Designing an antibody Fv against a bacterial acyl-CoA thioesterase

The binder covers a surface of bacterial acyl-CoA thioesterase where helices rich in acidic side chains adjoin a hydrophobic patch formed by helix and strand residues. All structures and changes in binding described here come from computation, and none has been checked by measurement.

Target sequence: MNSTEVGRRFETTMVVKVATYDIDYANHVSNIVYFRWLEDLRLQLLEENFPLADLMAEGYMPILASSSIEYKRAIKLFDKPIGHMWIEKLGAATMQFRGEFRVDGVLTTKASHVGLFVDAVRQKPVKLPKQIVSRFENYNK

Starting Fv: VH: QVQLQQSGPELVKPGVSVKISCKASGYTFTSYLIYWVKQRPGQGLEWIGWILPRRGLTKYNEKFKGKATLTADTSSSTASMQLSSLTSEDSAVYFCARTKFLGLAYWGQGTSVTVSS VL: DIVLTQSPASLAVSLGQRATISCRASESLYLFQFTFLNWYQQKPGQPPKLLIYRGSKLESGIPARFSGSGSRTDFTLTINPVEADDVATYYCQQNKNFRVTFGSGTKLEIK

In silico complex, binder last:
């Protein structure tokens, strides 16, 4: 793969709505709301780009192995944040996601997630399903 | 906009079969399960089964095996349920529904089936 | 099959008060970071409307006076404050292992 490839792989976007119940006493979006938004972005990415329904119907569940969030600027009521998420790279069993929120084009939040699939019957992690690896390797072809 | 448009009401005699359709729009039809749900007048909700349109993979509630047959036509983005050997017990409203993040967020308007002698 | 026991069967609540609806599952609905319990509102002549998914997550467009709580086998839908538009039947539903059952429903009325 040429390292000069342009763009983000499998980027998904989501306009999120800030509701009054998302605001904490500091008049900022509470941290738990960011996790909910990022989970929705991650599931949307997987549903749009991979046969997630097939995998889940066969007993493979997507799980989050690790998460980090960097809060650069508070999101407030009446902001119209846009969430972005893409896959940065794959390991043997892992998917490395990157996430961002922006308000009026200004970066407010950065996120990094590591996801994997578990076999629900055996309750064990599995190597990434071939359907995911194949689509990632063939991206931009 | 995700939409599920169901076929119109059916008035049928006992012993025949009926086919109910659910036409999907506003999303990639082949990527999501379609659930089917029965509701008899004044009663609760009962799951019939689901179909994954891309593969025709199905799962049924045991109560409906032999009664309901689920199919999908990817060229027309239409899921269908055939109900066979109809009796008065099959008189109900039947819904199709699609998931969003494991909840059934999108529902058809319902199809009334009335079985009368 | 997983049995969902919903209570009460009917509930009358004054405008502005809190309504609480219980759903108990015959086994845990938690598996691999997901809770497989959803709540629906249904008004006569309409399809069910998703209120709460995955135990506690509020569906887009649903007012914040609806909330879901609980874990594993014991779940609660709370409506606070109750408004006139909330007259409906409420159902819990599980989809663990992609098999589905519904609770028997709770009718909410304004007294």
């Amino acid at each position: 793969m040429n390292s000069t490839e342009v763009g983000r792989r499998f980027e998904t976007t989501m306009v999120v709505k800030v509701a009054t119940y998302d605001i904490d006493y500091a008049n900022h979006v509470s941290n738990i709301v960011y996790f909910r938004w990022l989970e929705d972005l991650r599931l949307q990415l997987l549903e749009e780009n991979f046969p997630l329904a097939d995998l889940m119907a066969e007993g493979y569940m997507p799980i989050l192995a690790s998460s980090s969030i960097e809060y650069k600027r508070a999101i407030k009521l009446f902001d119209k944040p846009i969430g972005h998420m893409w896959i940065e790279k794959l390991g043997a069993a892992t998917m490395q996601f990157r996430g961002e929120f922006r308000v009026d084009g200004v970066l407010t939040t950065k996120a990094s997630h590591v996801g994997l699939f578990v076999d629900a019957v055996r309750q064990k992690p599995v190597k990434l399903p071939k359907q995911i690896v194949s689509r990632f390797e063939n991206y931009n072809k | 906009q995700v939409q599920l448009q169901q076929s119109g009401p059916e008035l049928v005699k006992p012993g025949v079969s009926v086919k109910i359709s659910c036409k999907a729009s506003g999303y990639t039809f082949t990527s999501y399960l379609i659930y089917w749900v029965k509701q008899r007048p004044g009663q609760g909700l009962e799951w019939i089964g689901w179909i994954l349109p891309r593969r025709g993979l199905t799962k049924y509630n045991e109560k409906f095996k032999g009664k309901a047959t689920l199919t999908a036509d990817t060229s027309s983005s239409t899921a269908s349920m055939q109900l066979s050997s109809l009796t008065s017990e099959d008189s109900a409203v039947y819904f199709c529904a699609r998931t969003k993040f494991l909840g059934l967020a999108y529902w058809g308007q319902g199809t009334s089936v009335t079985v009368s002698s | 099959d997983i049995v969902l026991t919903q209570s009460p069967a009917s509930l009358a609540v004054s405008l502005g008060q809190r309504a609480t609806i219980s759903c108990r599952a015959s086994e845990s609905l938690y598996l691999f970071q997901f809770t497989f319990l959803n709540w629906y509102q249904q008004k006569p002549g309409q399809p069910p409307k998703l209120l709460i998914y995955r135990g506690s997550k509020l569906e887009s467009g649903i007012p914040a006076r609806f909330s879901g709580s609980g874990s594993r086998t014991d779940f609660t839908l709370t409506i606070n404050p109750v408004e006139a538009d909330d007259v409906a039947t409420y159902y819990c539903q599980q989809n663990k292992n992609f098999r589905v059952t519904f609770g028997s429903g709770t009718k909410l009325e304004i007294k």

Binder residues are marked HC (heavy chain) or LC (light chain), and unmarked residues belong to the target. Numbering runs sequentially along each chain. Each variant is built on and compared with the incumbent, the best design so far.

1. Is LC Q33D a help, a hindrance, or neither for binding? A large hindrance, by prediction. In CDR-L1, LC Gln33 rests against Ile63 and Leu64 and hydrogen-bonds to the Leu64 backbone. Aspartate is shorter, charged and unable to donate that kind of bond, which may matter in this setting, but the variant cannot be placed reliably on the target.

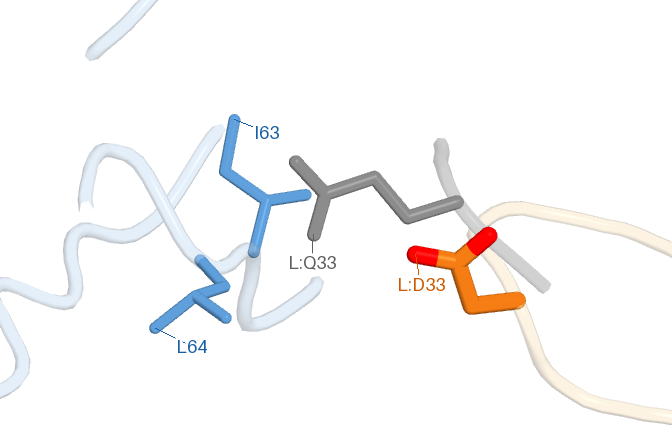
LC Q33D beside target Ile63 and Leu64, with the old side chain gray, the new one orange and target residues blue. These views use one predicted model apiece and draw its polar contacts as dashes; a bond that most other predictions lack is treated as absent in the text.

2. Would HC R55L/F101Q be preferred over the incumbent? No, the incumbent is predicted to bind far better. HC Arg55 forms a salt bridge with Glu58, and HC Phe101 lies against Leu43 and Gln44. The variant gives up both a charge and a ring, and with no dependable model of its complex, neither loss can be singled out.

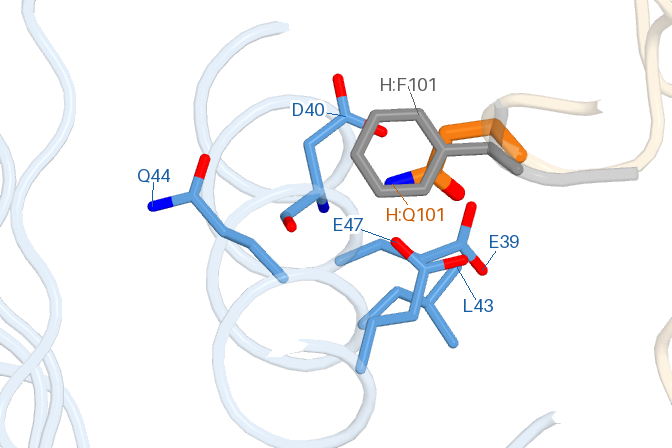
HC F101Q near target Leu43, Gln44 and Glu47.

3. What's the binding verdict on HC F101Y? Unfavorable: weaker predicted binding. Tyrosine keeps the contacts with Leu43 and Gln44 and adds hydrogen bonds to Gln44 and, through its backbone, to Glu47. These contacts do not explain the decline, though partly burying a hydroxyl may cost more than it returns.

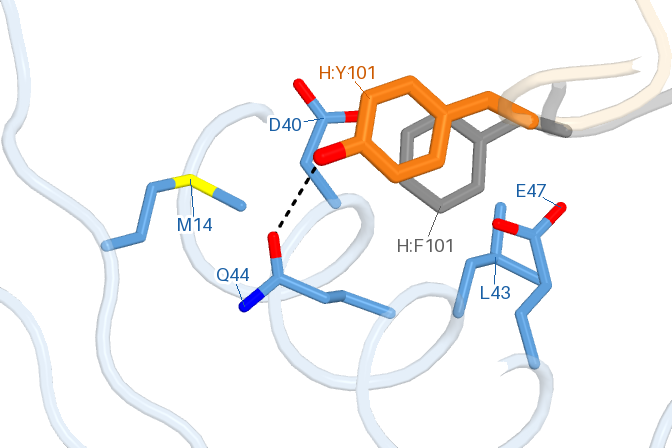
HC F101Y with target Asp40, Leu43, Gln44 and Glu47.

4. Consider HC L52I/F101Y. Does it raise, lower, or preserve binding? The prediction is that it lowers it. HC Leu52 touches Asp54 and HC Phe101 meets Leu43 and Gln44, whereas neither replacement holds a lasting contact. Since the tyrosine is unfavorable alone, the isoleucine's share is uncertain.

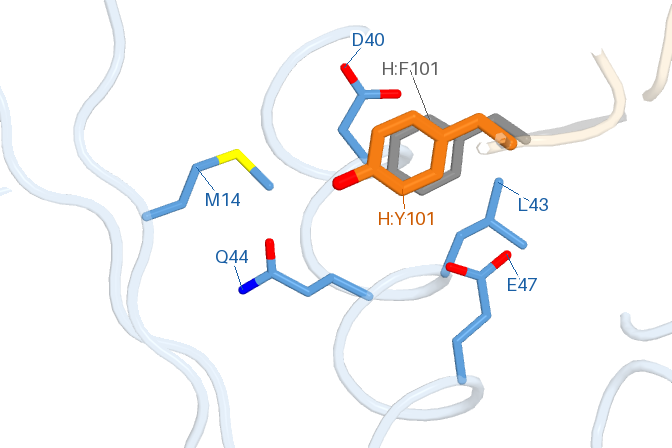
HC F101Y in the paired variant, near target Leu43, Gln44 and Glu47.

5. Does HC Y32K with LC F32D help binding, hinder it, or neither? It is computed to hinder it severely. HC Tyr32 leans on Glu47, while LC Phe32 nestles among Met61, Ile63, Val118, Ala120 and Gln123. No trustworthy arrangement emerges for the variant. A carboxylate in that largely hydrophobic patch is a plausible cause, although the lysine may contribute.

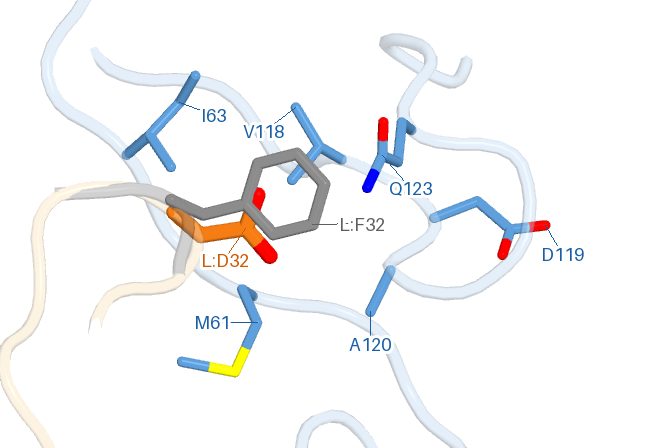
LC F32D among target Met61, Ile63, Val118, Ala120 and Gln123.

6. Would LC L58R engage the target better than the incumbent? No, neither has a predicted advantage. In CDR-L2, LC Leu58 only grazes Tyr21, while arginine lies against it and forms a hydrogen bond. This added contact seems to be worth little, and the starting design remains the incumbent.

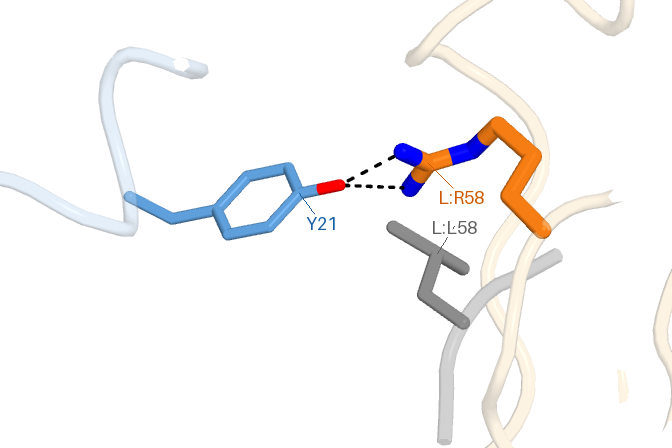
LC L58R beside target Tyr21.

7. What's the verdict on LC Q33D/Y53N/N97L/F98L? Favorable: stronger modelled binding, and all four changes carry forward. LC Leu98 reaches Met56 and Ala57, where phenylalanine meets only Met56. LC Asp33 loses the backbone hydrogen bond and just brushes Leu64, LC Asn53 drops a faint contact with Asp40, and LC position 97 stays unengaged. Elsewhere, HC Leu57 gains contact with Ala57, LC Phe34 with Leu52, and LC Phe36 with Met56. Closer hydrophobic packing may offset the aspartate, which is harmful alone.

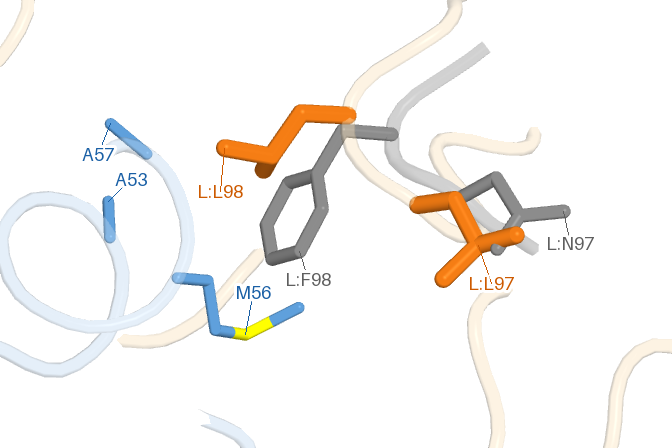
LC N97L/F98L with target Ala53, Met56 and Ala57.

8. Consider HC R54S/L102E. Does binding rise, fall, or hold? It is expected to fall sharply. HC Arg54 pairs with Asp54 and Glu58, and HC Leu102 sits against Leu52 and Met56. The variant's placement is uncertain, but removing a positive charge and adding a negative one probably suits neither the acidic helix nor its hydrophobic neighbors.

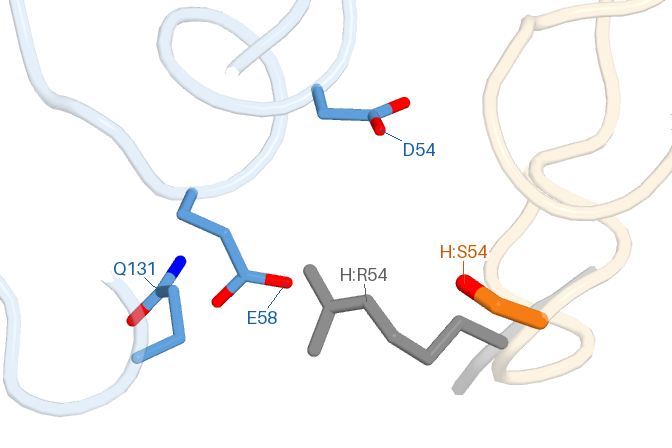
HC R54S near target Asp54, Glu58 and Gln131.

9. Is HC Y32R with LC D33N a help or a hindrance? Neither, really, as computed. HC Arg32 keeps tyrosine's contacts with Pro51 and the Glu47 backbone and adds a salt bridge to Glu47. LC Asn33 skims Glu39 instead of Leu64. Some packing is gained elsewhere, but the bridge from HC Arg54 to Asp54 disappears, as do contacts with Gln44 and Pro62, so gains and losses may cancel.

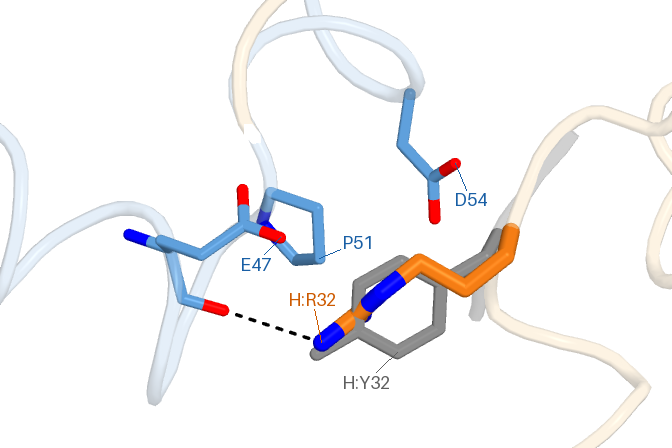
HC Y32R with target Glu47, Pro51 and Asp54.

10. Would HC L52S/R54K with LC D33W/V100I be preferred? No, the incumbent binds better in the prediction. LC Trp33 replaces a marginal contact with broad packing that includes Arg42, Leu46 and Leu64, plus a hydrogen bond to the Ile63 backbone. HC Ser52 trades Asp54 for Ala57, HC Lys54 bridges only to Glu58, and LC position 100 remains unengaged. The binder shifts and HC Tyr32 leaves Glu47 and Pro51, suggesting that local gains come at the expense of overall fit.

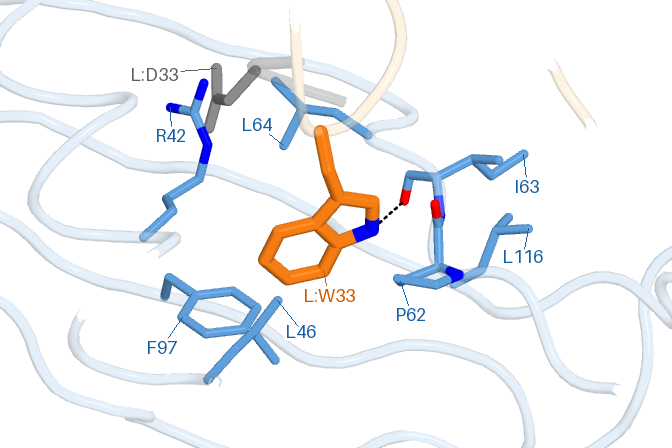
LC D33W among target Arg42, Leu46, Pro62, Ile63, Leu64 and Phe97.

11. What's the binding verdict on HC L57K? Favorable: binding is predicted to strengthen, and this becomes the incumbent. In CDR-H2, leucine's packing against Ala57 gives way to a hydrogen bond from lysine to that residue's backbone, and HC Leu52 picks up Glu58. A flexible, positive donor plausibly suits this acidic helix.

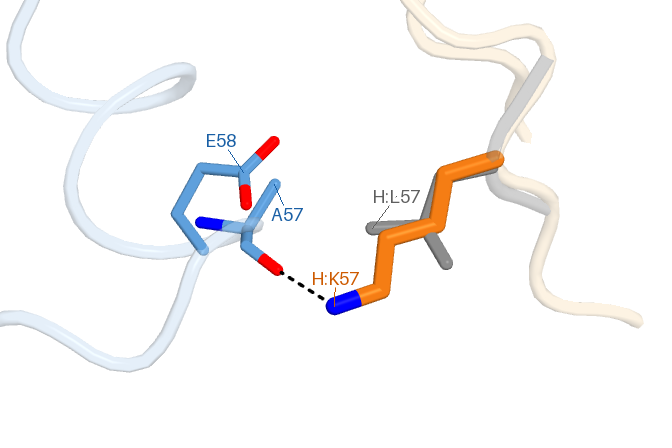
HC L57K beside target Ala57 and Glu58.

12. Consider HC R55I/T99M/F101Q with LC F32R. Does it raise, lower, or preserve binding? It lowers predicted binding greatly. In the incumbent, HC Arg55 pairs with Glu58, HC Thr99 touches Ala53, HC Phe101 meets Leu43 and Glu47, and LC Phe32 covers the patch around Met61. The variant yields no reliable complex. A lost salt bridge and a charge on hydrophobic surface are likely suspects, though neither is isolated.

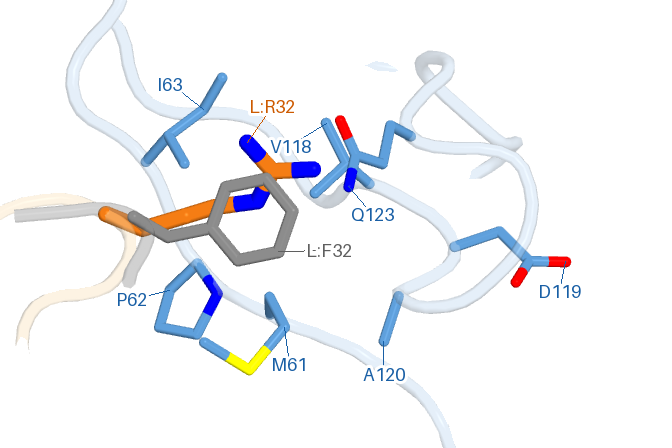
LC F32R near target Met61, Ile63, Val118 and Gln123.

13. Does HC R54K with LC F32L help, hinder, or do neither? Neither, according to the model. HC Lys54 keeps the salt bridge to Asp54 but not to Glu58. LC Leu32 retains Met61, Ile63 and Val118 while losing Gln123, and LC Leu31 gains Met61. Keeping positive charge at one site and hydrophobicity at the other appears sufficient, but the incumbent stays.

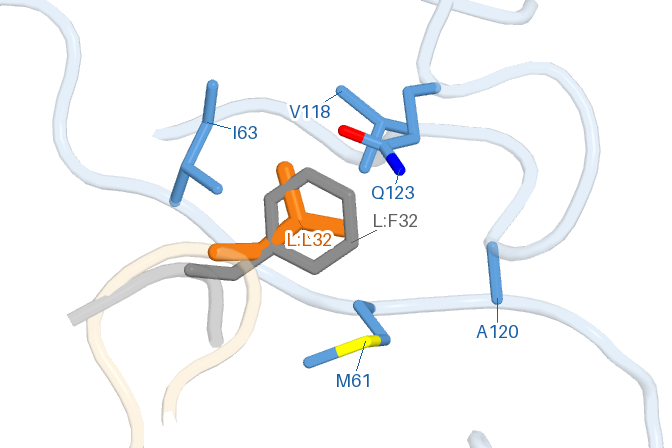
LC F32L with target Met61, Ile63, Val118 and Gln123.

14. Would HC R54G with LC F32Y/F36W/K57N be preferred over the incumbent? No, it is expected to bind less well. HC Gly54 forfeits the bridges to Asp54 and Glu58, and LC Asn57 the bridge to Asp40. LC Tyr32 exchanges Ile63 and Gln123 for a hydrogen bond to the Ala120 backbone, while LC Trp36 keeps Met56. Lost charge pairing may dominate, despite a bridge gained between LC Arg54 and Glu39.

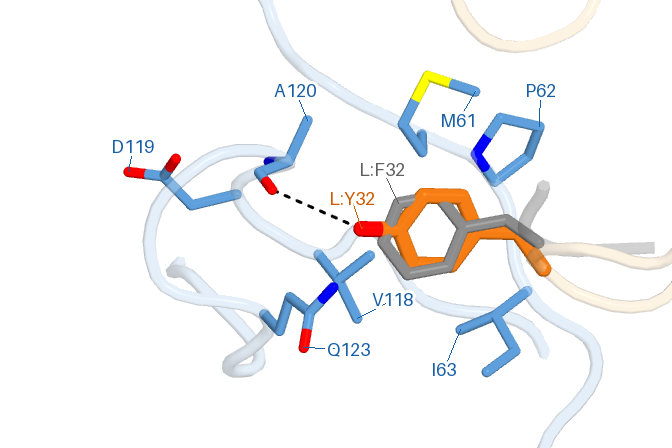
LC F32Y near target Met61, Ile63, Val118 and Ala120.

15. What's the verdict on LC L98F? Strongly unfavorable: much weaker computed binding. Restoring the original phenylalanine in CDR-L3 keeps the Met56 contact but loses Ala57. This lone reversal shows that leucine matters in the current design, perhaps because its smaller, branched side chain fits the helix better than a flat ring.

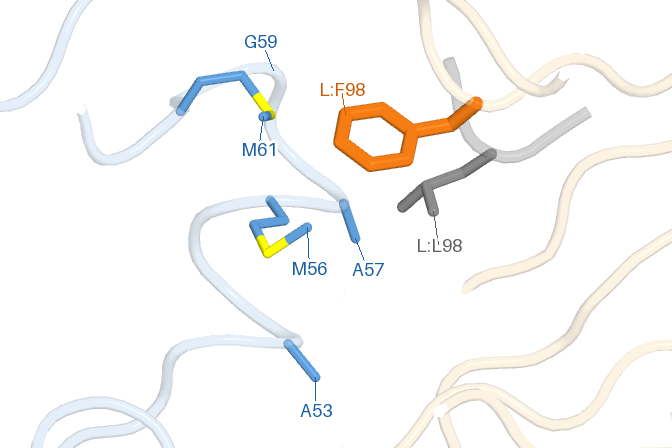
LC L98F beside target Ala53, Met56 and Ala57.

16. Consider HC F101G with LC F32L. Is binding raised, lowered, or preserved? Preserved, by prediction, and the incumbent stays. HC Gly101 loses the ring's packing against Leu43 and Glu47 but keeps the backbone hydrogen bond to Glu47. LC Leu32 holds Met61, Val118 and Gln123, though not Ile63. A new salt bridge from HC Arg98 to Glu47 may compensate.

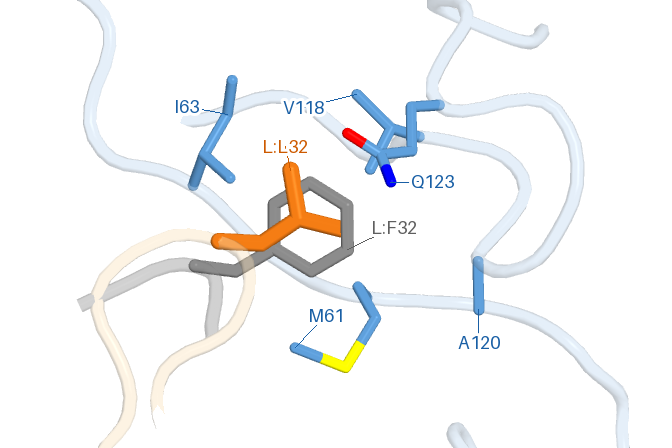
LC F32L among target Met61, Ile63, Val118, Ala120 and Gln123.

17. Is LC Y30D/L37M a help, a hindrance, or neither? A predicted help, and both changes are kept. Neither CDR-L1 position makes a persistent target contact before or after. However, LC Leu31 gains Met61 and HC Phe101 gains Leu52, so the effect may be indirect, through loop shape. Neither change can be credited alone.

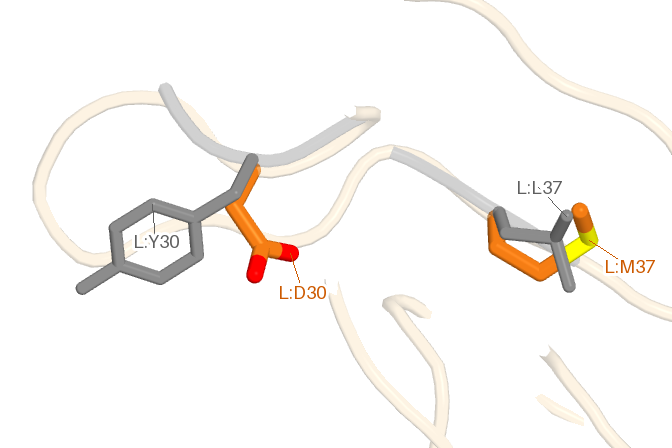
LC Y30D/L37M, with no target residue near enough to draw.

The best design overall comes from variant 17 and carries HC L57K with LC Y30D/Q33D/L37M/Y53N/N97L/F98L. It is predicted to bind far better than the starting Fv, and its interface is modelled with confidence.

Final Fv: VH: QVQLQQSGPELVKPGVSVKISCKASGYTFTSYLIYWVKQRPGQGLEWIGWILPRRGKTKYNEKFKGKATLTADTSSSTASMQLSSLTSEDSAVYFCARTKFLGLAYWGQGTSVTVSS VL: DIVLTQSPASLAVSLGQRATISCRASESLDLFDFTFMNWYQQKPGQPPKLLINRGSKLESGIPARFSGSGSRTDFTLTINPVEADDVATYYCQQNKLLRVTFGSGTKLEIK

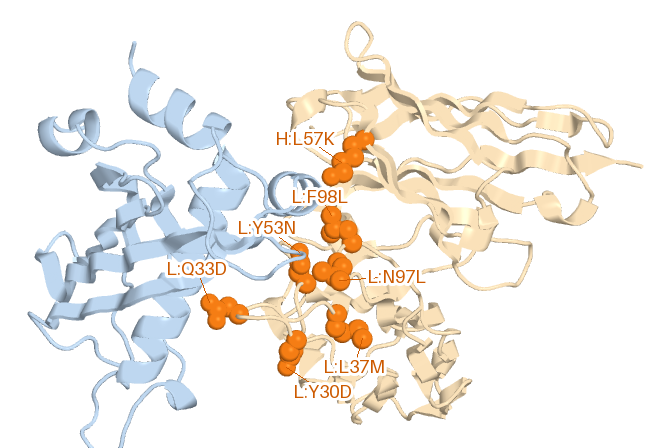
The final complex, with the target pale blue, the binder pale orange and side chains that differ from the start as orange spheres.

The predictions favor a hydrophobic center flanked by positive charge. LC Leu31, LC Phe32, LC Phe34, LC Phe36, LC Leu98 and HC Leu102 cover the surface around Leu52, Met56, Ala57 and Met61. Leucine is clearly preferred to phenylalanine at LC position 98, while either appears acceptable at LC position 32. Around this center, HC Arg54 and HC Arg55 meet the Asp54 and Glu58 pair, LC Lys57 meets Asp40, and HC Lys57 donates a hydrogen bond to the Ala57 backbone. At HC position 101, phenylalanine is favored over tyrosine, although glycine is tolerated in one combination.

The changes to avoid, on the evidence of combined variants, are charged side chains at LC position 32, an acid at HC position 102, and removal of the positive charges facing Asp54 and Glu58. Extra hydrogen bonds or bulk do not reliably improve predicted binding, so each change is best judged by its effect on the whole interface.